Side-chain swaps in a minibinder against a PEP-CTERM protein

The target was a PEP-CTERM sorting domain-containing protein from unclassified Cyanobacteriota.

Target sequence: MKKLSTATLGTLLIWCGTTNLVQAGTVTNQVADVAGPICVFDASISTGSPNNGDYVGSVAGNPNKINYFLCIDQVDAVDFVFRVRNSGGKSEYVVETLNGNPGVVNFTGSNWVGYKFELGYGVGENFVKSGLQDQLSFDTPVRTAAPEPTSNKFTRLTHGWNTITWFGGVIPPNNQSSPAYFQLSIDVPDNISRFHPDGLSQFTIRQTPLTRLRSP

Starting minibinder: NNKIELPEGWSLVSYLVLSLKDGIVEVKVIVKDESGERYKELTIRKKINTPEQEIISEKELPN

Computed backbone of the complex, before any changes:
């Protein structure tokens, strides 16, 4: 019996499309994981200018955005994990707790007198903060055009390369009619898996509501 | 489990957290279809820390 060999035609073309992603130093468009006492969340991530280095300009002008909302139902840290594709360079993102509306809601039953952001790797008790050499950092206002961090609930902050702590205000419980807003910028380096303890191409934004430091 | 799941073909425009009571969070969301021409308002109850959620109200909005 014969017949014709058919069929081998398409195999070579497909192979080029599947072997390696072209590396783009970008946060992928979905949150990779979450941990902690989050009652509900959503996020949107868009990357309009990968490898933009240190962005100079307004918050609205940066096309690299991480936007999310959440509610928190216990006083403990919450972790948002983001996946990164390599881009050969550094990207800066504006992080806003805003998705149509200001988006942090306190269902913990306690007043929050502070709110802390930390950059690092992992979740829960495995979380570790980024090191100075990792270049995963909050963008500091070393340049006059860099956007300054803002909040609608707190007037003061301490600013470190991997930690921002807001204070000088209060977020009362059940604030869904007046949710909290935070805005800040982060630098996301290339090859971040080198610094992740488990070698993952991921980073974490940890948020911790703070009650009074001197408890009653 | 605590991500709001939207109907297939619809994307989030905005949201509003309404309440948390007895382990159930209630949100109101505005969504748009793939064309960007149709808008809906959904009220969703989600049982926290489970995959359970329910659309309890759905209303098409004029554009």
């Amino acid at each position: 019996m014969k017949k014709l060999s058919t069929a081998t035609l398409g195999t070579l073309l497909i192979w080029c499309g599947t072997t390696n992603l072209v590396q783009a130093g970008t946060v992928t468009n979905q949150v990779a994981d979450v941990a902690g006492p989050i009652c509900v969340f959503d996020a949107s991530i868009s990357t309009g200018s990968p490898n933009n280095g240190d962005y100079v300009g307004s918050v609205a002008g940066n096309p690299n955005k991480i936007n999310y909302f959440l509610c928190i139902d216990q006083v403990d840290a919450v972790d948002f994990v983001f996946r990164v594709r390599n881009s050969g360079g550094k990207s800066e993102y504006v992080v806003e707790t805003l998705n149509g509306n200001p988006g942090v809601v306190n269902f913990t039953g306690s007043n929050w007198v502070g709110y802390k952001f930390e950059l690092g790797y992992g979740v829960g008790e495995n979380f570790v903060k980024s090191g100075l050499q990792d270049q995963l950092s909050f963008d500091t206002p070393v340049r006059t055009a860099a956007p300054e961090p803002t909040s609608n609930k707190f007037t003061r902050l301490t600013h470190g390369w991997n930690t921002i702590t807001w204070f000088g205000g209060v977020i009362p419980p059940n604030n869904q009619s007046s949710p909290a807003y935070f805005q800040l910028s982060i630098d996301v380096p290339d090859n971040i898996s080198r610094f992740h303890p488990d070698g993952l191409s991921q980073f974490t934004i940890r948020q911790t509501p703070l009650t009074r430091l001197r408890s009653p | 489990n605590n991500k709001i799941e939207l109907p297939e073909g619809w994307s989030l425009v905005s949201y509003l957290v309404l309440s948390l009571k007895d382990g159930i969070v209630e949100v109101k969301v505005i969504v748009k279809d793939e064309s960007g021409e149709r808008y809906k308002e959904l009220t969703i109850r989600k049982k926290i820390n489970t995959p359970e959620q329910e659309i309890i109200s759905e209303k098409e909005l004029p554009n």

Every structure and effect on binding described here was computed, and none was measured in an experiment.

The S19E/N49S mutant had a predicted affinity far below that of the incumbent, at this point the starting design. Binder S19 had only grazed target F107 and Q176, and binder N49 had grazed target I38. The mutant could not be placed reliably on the target, a result those faint contacts did not explain.

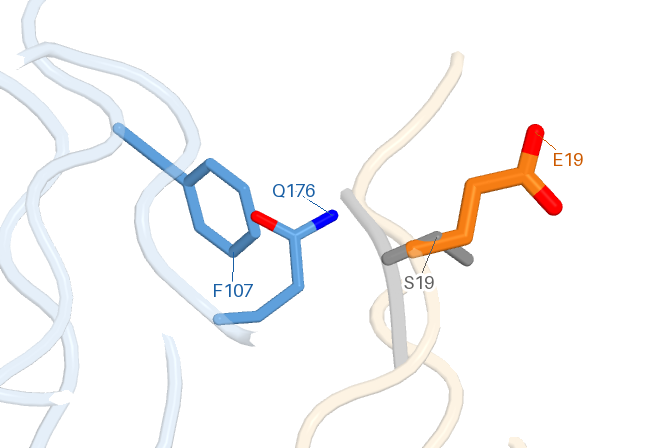
S19E near target F107 and Q176, with the old side chain in gray, the new one in orange and target residues in blue. The close-ups each come from a single predicted structure, whose polar contacts are dashed; only those that persist from model to model count as bonds in the text.

Grafting L20I onto the incumbent greatly loosened its predicted grip. Binder L20 had rested against target C39 and F107, whereas the mutant had no trustworthy binding mode. Isoleucine is just as hydrophobic but branches closer to the backbone, so shape probably mattered here.

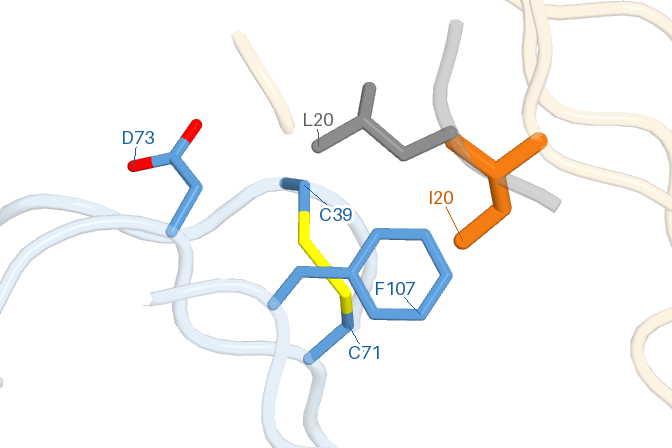
L20I beside target C39, C71, D73 and F107.

For Y15D, modelled binding showed a large loss, with no reliable placement. Y15, on the binder's first strand, had packed against target F69, N99 and G103 and hydrogen-bonded to N101 and G103. Aspartate likely offered too little surface and put a charge beside the nonpolar ring of F69.

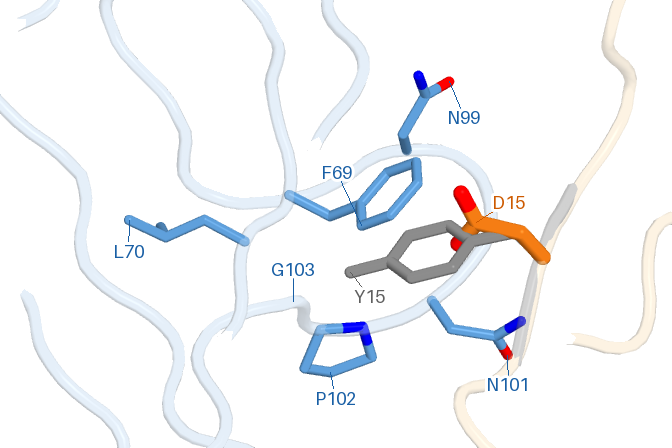
Y15D overlaid on the incumbent's pose, among target F69, L70, N99, N101, P102 and G103.

Predicted affinity fell sharply with L18N/V25G, and the complex became uncertain. The backbone of binder L18 had hydrogen-bonded to target Q176, while V25, on the binder's second strand, had touched target V40. Glycine removes that nonpolar side chain and tends to destabilize strands, although either swap could have been responsible.

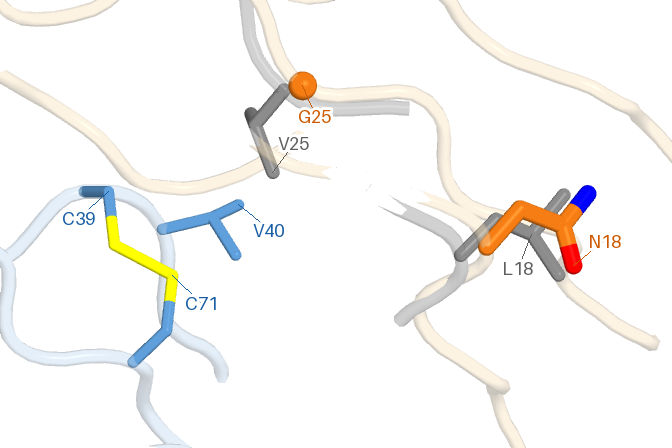
L18N/V25G overlaid on the incumbent's pose, with target C39, V40 and C71.

Introducing V25E alone also weakened the modelled grip severely, leaving no credible complex. The swap replaced valine with a charged side chain next to target V40. Burying a carboxylate is costly, which suggested that this spot needed a nonpolar partner.

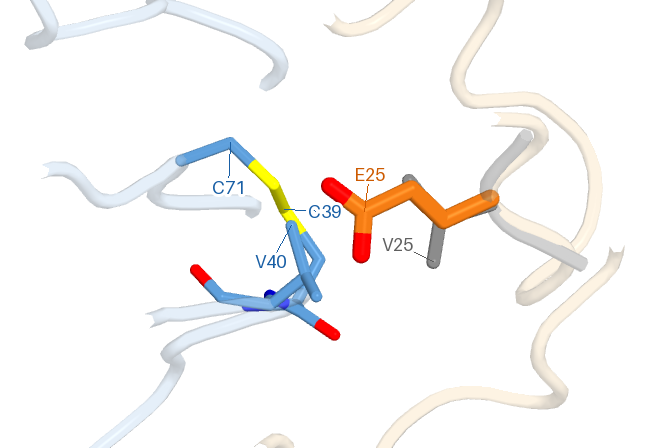
V25E overlaid on the incumbent's pose, near target C39, V40 and C71.

The L20T mutant was predicted to bind far less well than the incumbent, and its position was unresolved. Threonine is shorter and more polar than leucine and, like isoleucine, branches at the beta carbon. Both swaps may have lacked the reach or shape to lie against target C39 and F107.

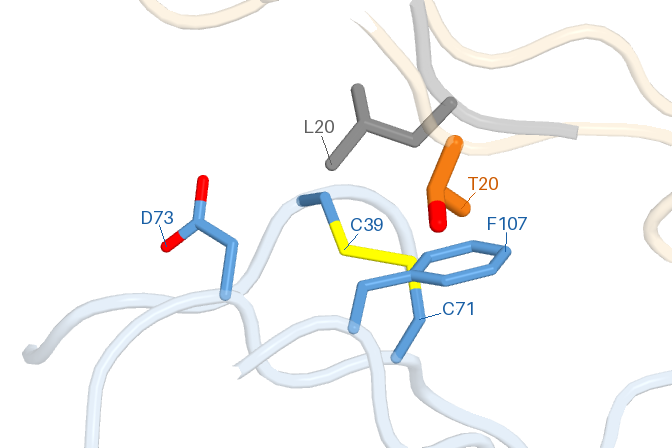
L20T overlaid on the incumbent's pose, near target C39, C71, D73 and F107.

With N2I/K3Y, computed affinity dropped steeply and no dependable complex emerged. In the binder's N-terminal loop, N2 had hydrogen-bonded to the backbones of target I38 and F41 and touched C39. Binder K3 had lain against target F41 and formed a salt bridge with D42. The new side chains could supply neither the amide nor the positive charge, and either loss might have mattered.

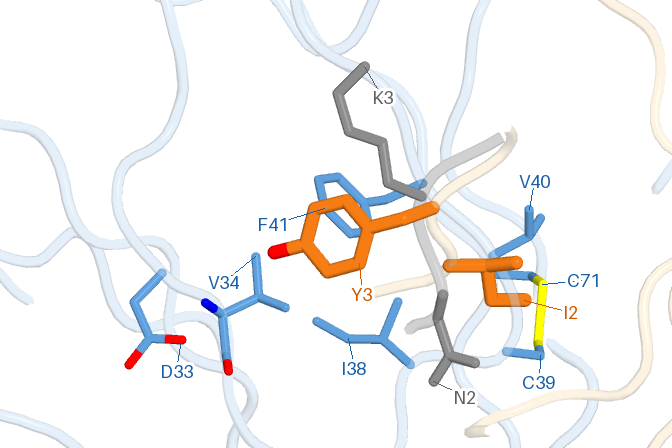
N2I/K3Y overlaid on the incumbent's pose, with target D33, V34, I38, C39, V40, F41 and C71.

Adding S14D/N49D left the predicted grip about the same. Binder S14 had packed against target G100, whereas D14 only brushed N101, and position 49 still skimmed target I38. Binder L12 and Y15 picked up target L98, while Y15 lost its packing with N99 and its hydrogen bond to N101. These changes may have offset one another, and the starting design remained the incumbent.

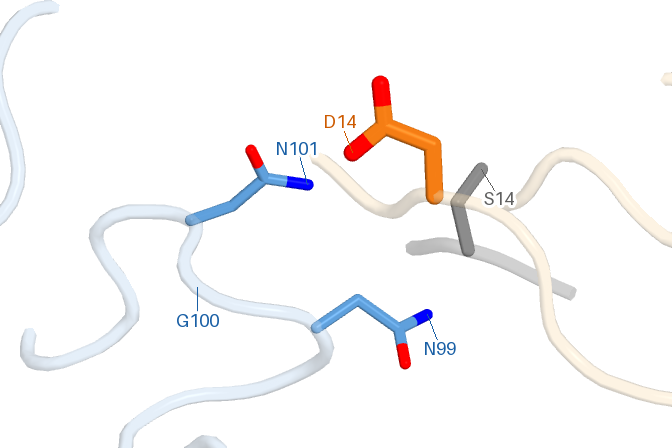
S14D beside target N99, G100 and N101.

For V25A/N49M, the computed result was a large loss, with no convincing placement. Alanine is nonpolar but may have been too small to cover target V40, and position 49 had hardly met the target. The effects were not separated, but every mutant that replaced binder V25 had fared badly.

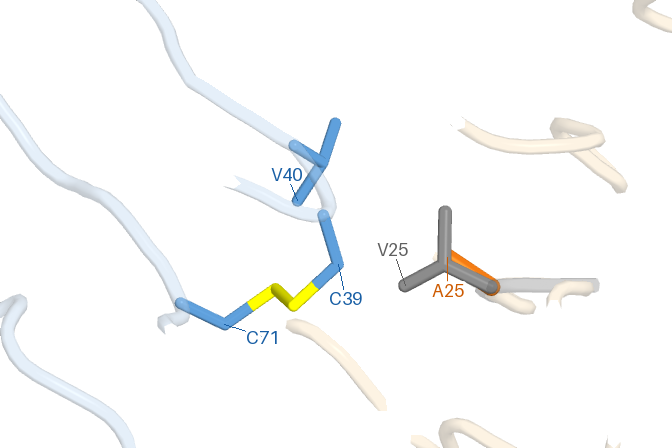
V25A overlaid on the incumbent's pose, near target C39, V40 and C71.

Predicted affinity rose greatly with K3R/V17I. Binder R3 kept the contact with target F41 and the salt bridge to D42, while adding packing against D42 and a hydrogen bond to the A43 backbone. On the first strand, V17 had touched target V105 and F107, and I17 also reached V40, F69 and C71. Binder I4 gained target F69 as well. Arginine's broader hydrogen-bonding group and isoleucine's extra carbon plausibly both helped, though neither was tested alone. This mutant became the incumbent.

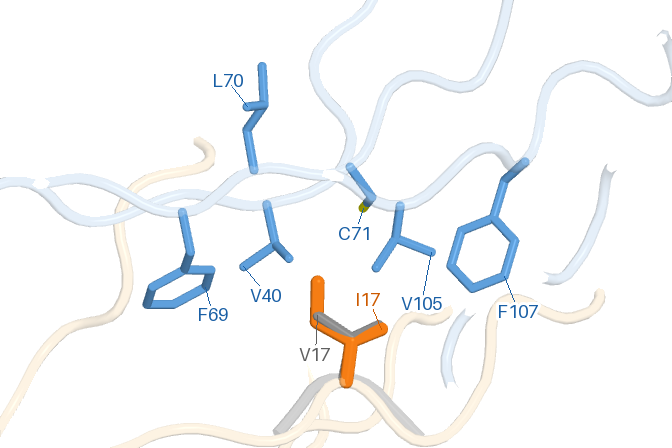
V17I among target V40, F69, L70, C71, V105 and F107.

Grafting L20K onto the new incumbent tightened its predicted grip. Binder K20 preserved leucine's contacts with target C39 and F107 and extended to D73. Elsewhere, binder I17 gained target Q176, while S14 lost target G100 and L18 lost its hydrogen bond to Q176. Lysine's unbranched stem probably supplied the packing that isoleucine and threonine could not. Its positive tip may have suited the acidic D73, although no salt bridge was seen. L20K was carried forward with K3R/V17I.

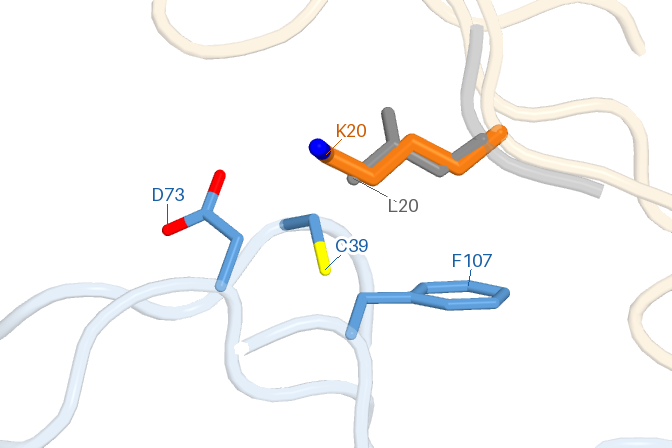
L20K beside target C39, D73 and F107.

Modelled binding of the R3M/K20R mutant was far weaker than the incumbent's. Binder M3 still touched target F41 but gave up the salt bridge to D42 and the hydrogen bond to A43. Binder R20 kept target F107 and formed a salt bridge with D73, but lost C39. Whichever swap did the damage, a new salt bridge was not enough to make up for it.

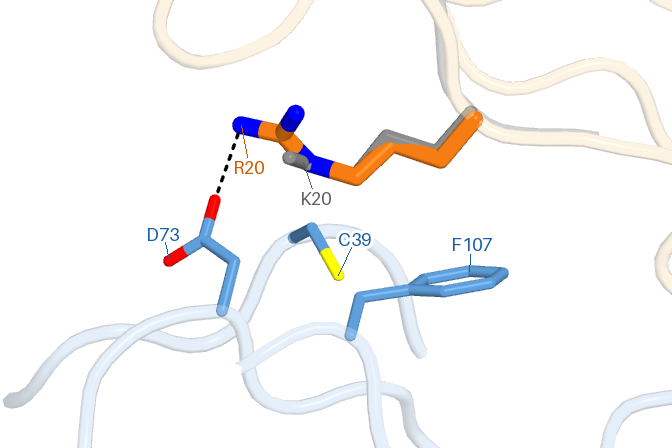
K20R beside target C39, D73 and F107.

Predicted affinity declined with N1M. Neither asparagine nor methionine at the binder's tip made lasting contact with the target, but nearby R3 lost its hydrogen bond to target A43. The effect may have been indirect, through the set of the N-terminal loop.

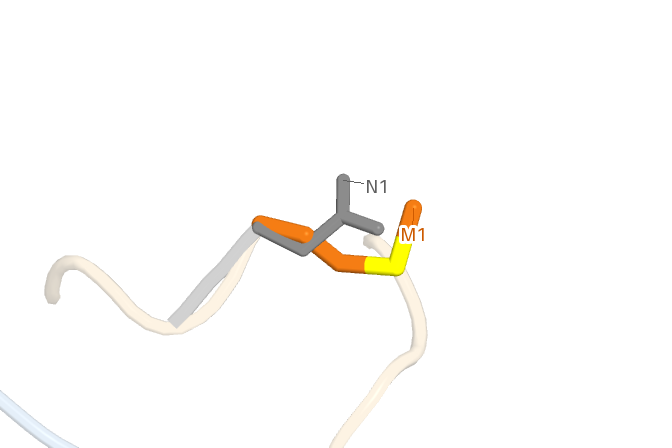
N1M, with no target residue near enough to be drawn.

Placing Y15V/V27F on the incumbent loosened its modelled grip. Binder V15 retained target F69 and the backbone hydrogen bond to N101, but lost tyrosine's packing along N99, N101, P102 and G103 and the hydrogen bonds to N99 and P102. Binder F27 touched target V40 just as valine had, and L12 lost target F69. The contacts pointed toward the missing tyrosine, as with Y15D, though V27F might have contributed.

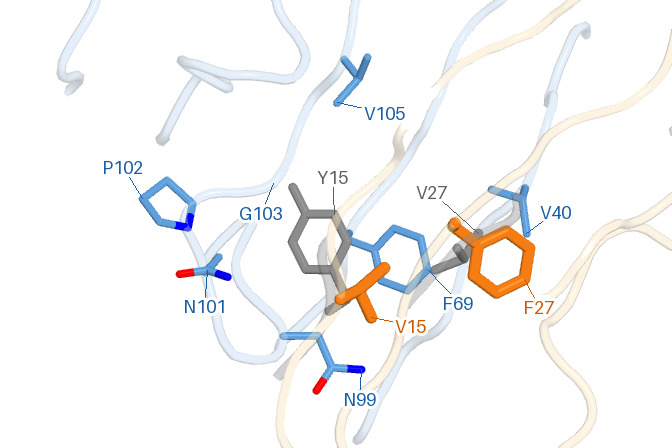
Y15V/V27F with target V40, F69, N99, N101, P102, G103 and V105.

For N2S, predicted binding suffered a large loss, and the binder shifted on the target. Serine held none of asparagine's contacts with target I38, C39 and F41. Farther away, binder I4 lost target F69, and Y15 lost contacts with N99 and P102. Asparagine thus appeared to anchor the loop in a way that a shorter polar side chain could not.

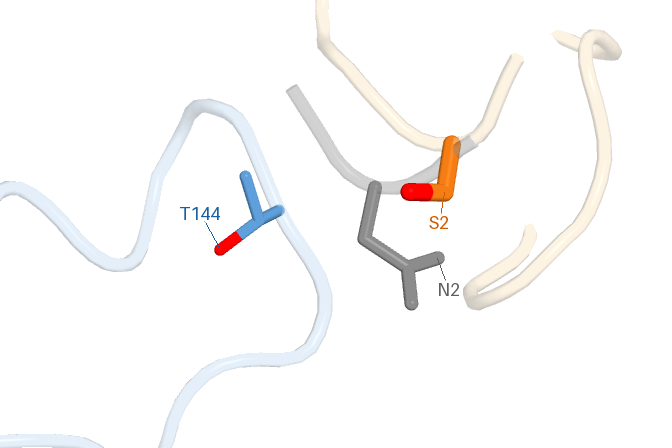
N2S near target T144, with the previous binder overlaid on the new pose.

Computed affinity was greatly diminished by L12R. Binder L12 had nestled against target D42, F69 and N99, whereas R12 left them and hydrogen-bonded to S44. Binder Y15 gained contacts with target D42 but lost some along N99, N101 and P102. Despite the acidic D42 nearby, this site seemed to prefer compact nonpolar packing to a long, charged side chain.

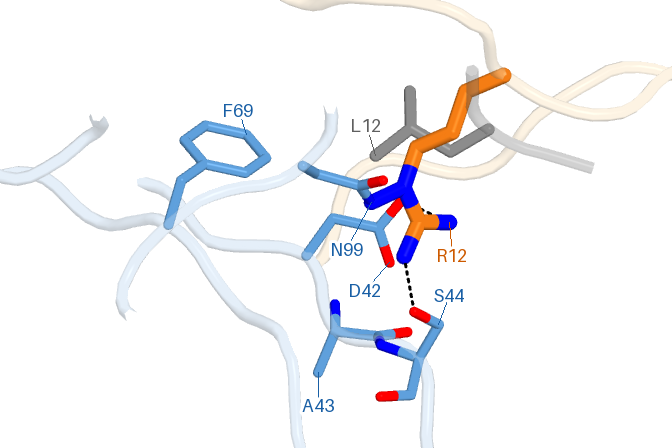
L12R among target D42, A43, S44, F69 and N99.

Grafting V13I/L16N onto the incumbent weakened its predicted hold. Binder position 13 brushed target N99 and G100 before and after, while position 16 kept a faint contact with N101 and lost one with Q176. Binder S14, Y15 and L18 gained contacts, but R3 lost its hydrogen bond to target A43, I4 lost F69 and I17 lost Q176. The swaps' own contacts explained little, and a small adjustment of the strand may have been involved.

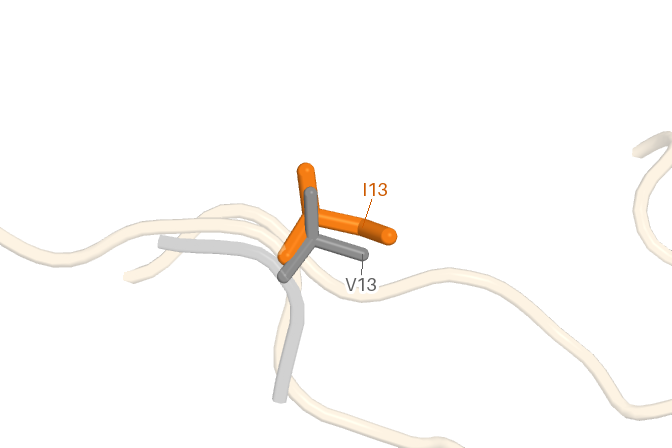
V13I, with no target residue within drawing range.

The R3P/V27K mutant showed a large loss in modelled binding and could not be positioned with confidence. Proline lacks the charge and reach that binder R3 had used at target D42 and A43, and it constrains the backbone. Lysine put a charge where binder V27 had met target V40. Either swap could have disrupted the interface.

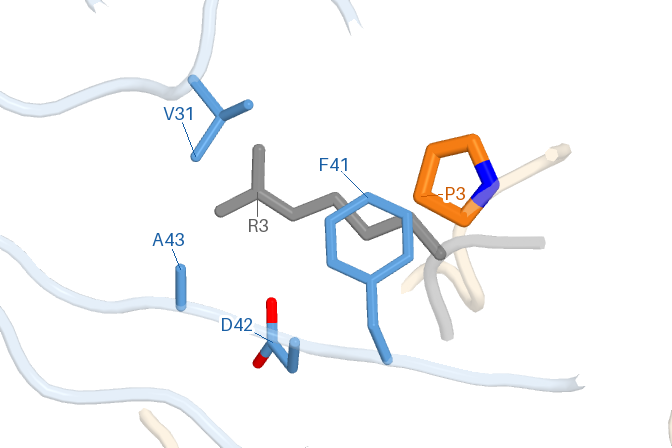
R3P overlaid on the incumbent's pose, near target V31, F41, D42 and A43.

The best design overall was K3R/V17I/L20K, with a confidently modelled interface and far better predicted binding than the starting design.

Its sequence: NNRIELPEGWSLVSYLILSKKDGIVEVKVIVKDESGERYKELTIRKKINTPEQEIISEKELPN

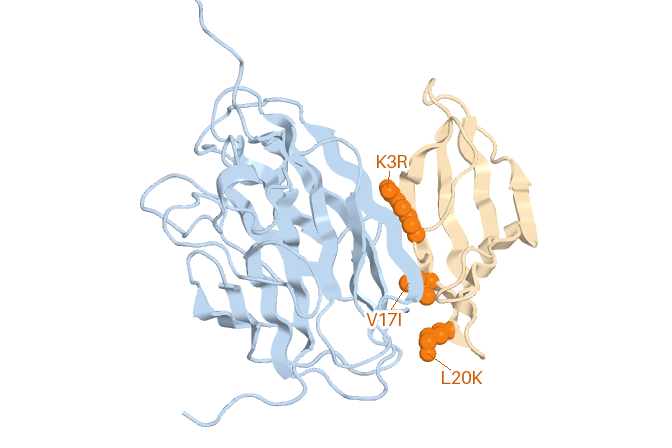
The final complex, with the target in pale blue, the binder in pale orange and the side chains changed from the start as orange spheres.

For this target, the predictions favored a binder whose N-terminal loop ran along the target stretch from I38 to A43. Binder N2 and I4 paired with the backbone of target F41, with asparagine preferred at position 2 for its bond to I38. Position 3 did best with a positive side chain, arginine in the best design, facing target D42 and A43.

On the binder's first strand, the models favored leucine at 12 against target D42, F69 and N99, and tyrosine at 15 along the target loop from N99 to G103. Isoleucine at 17 suited the hydrophobic patch of target V40, F69, C71, V105 and F107. Lysine at 20 spanned target C39, F107 and D73. On the second strand, valines at 25 and 27 covered target V40, while binder I48 rested on target C39.

The predictions argued against shortening N2, putting a charge at 12, 15 or 25, and using beta-branched residues at 20. Mutants that removed the charge at 3 or shrank 15 or 25 also fared worse, though often alongside another swap. Even positions with little or no target contact were not reliably free to change.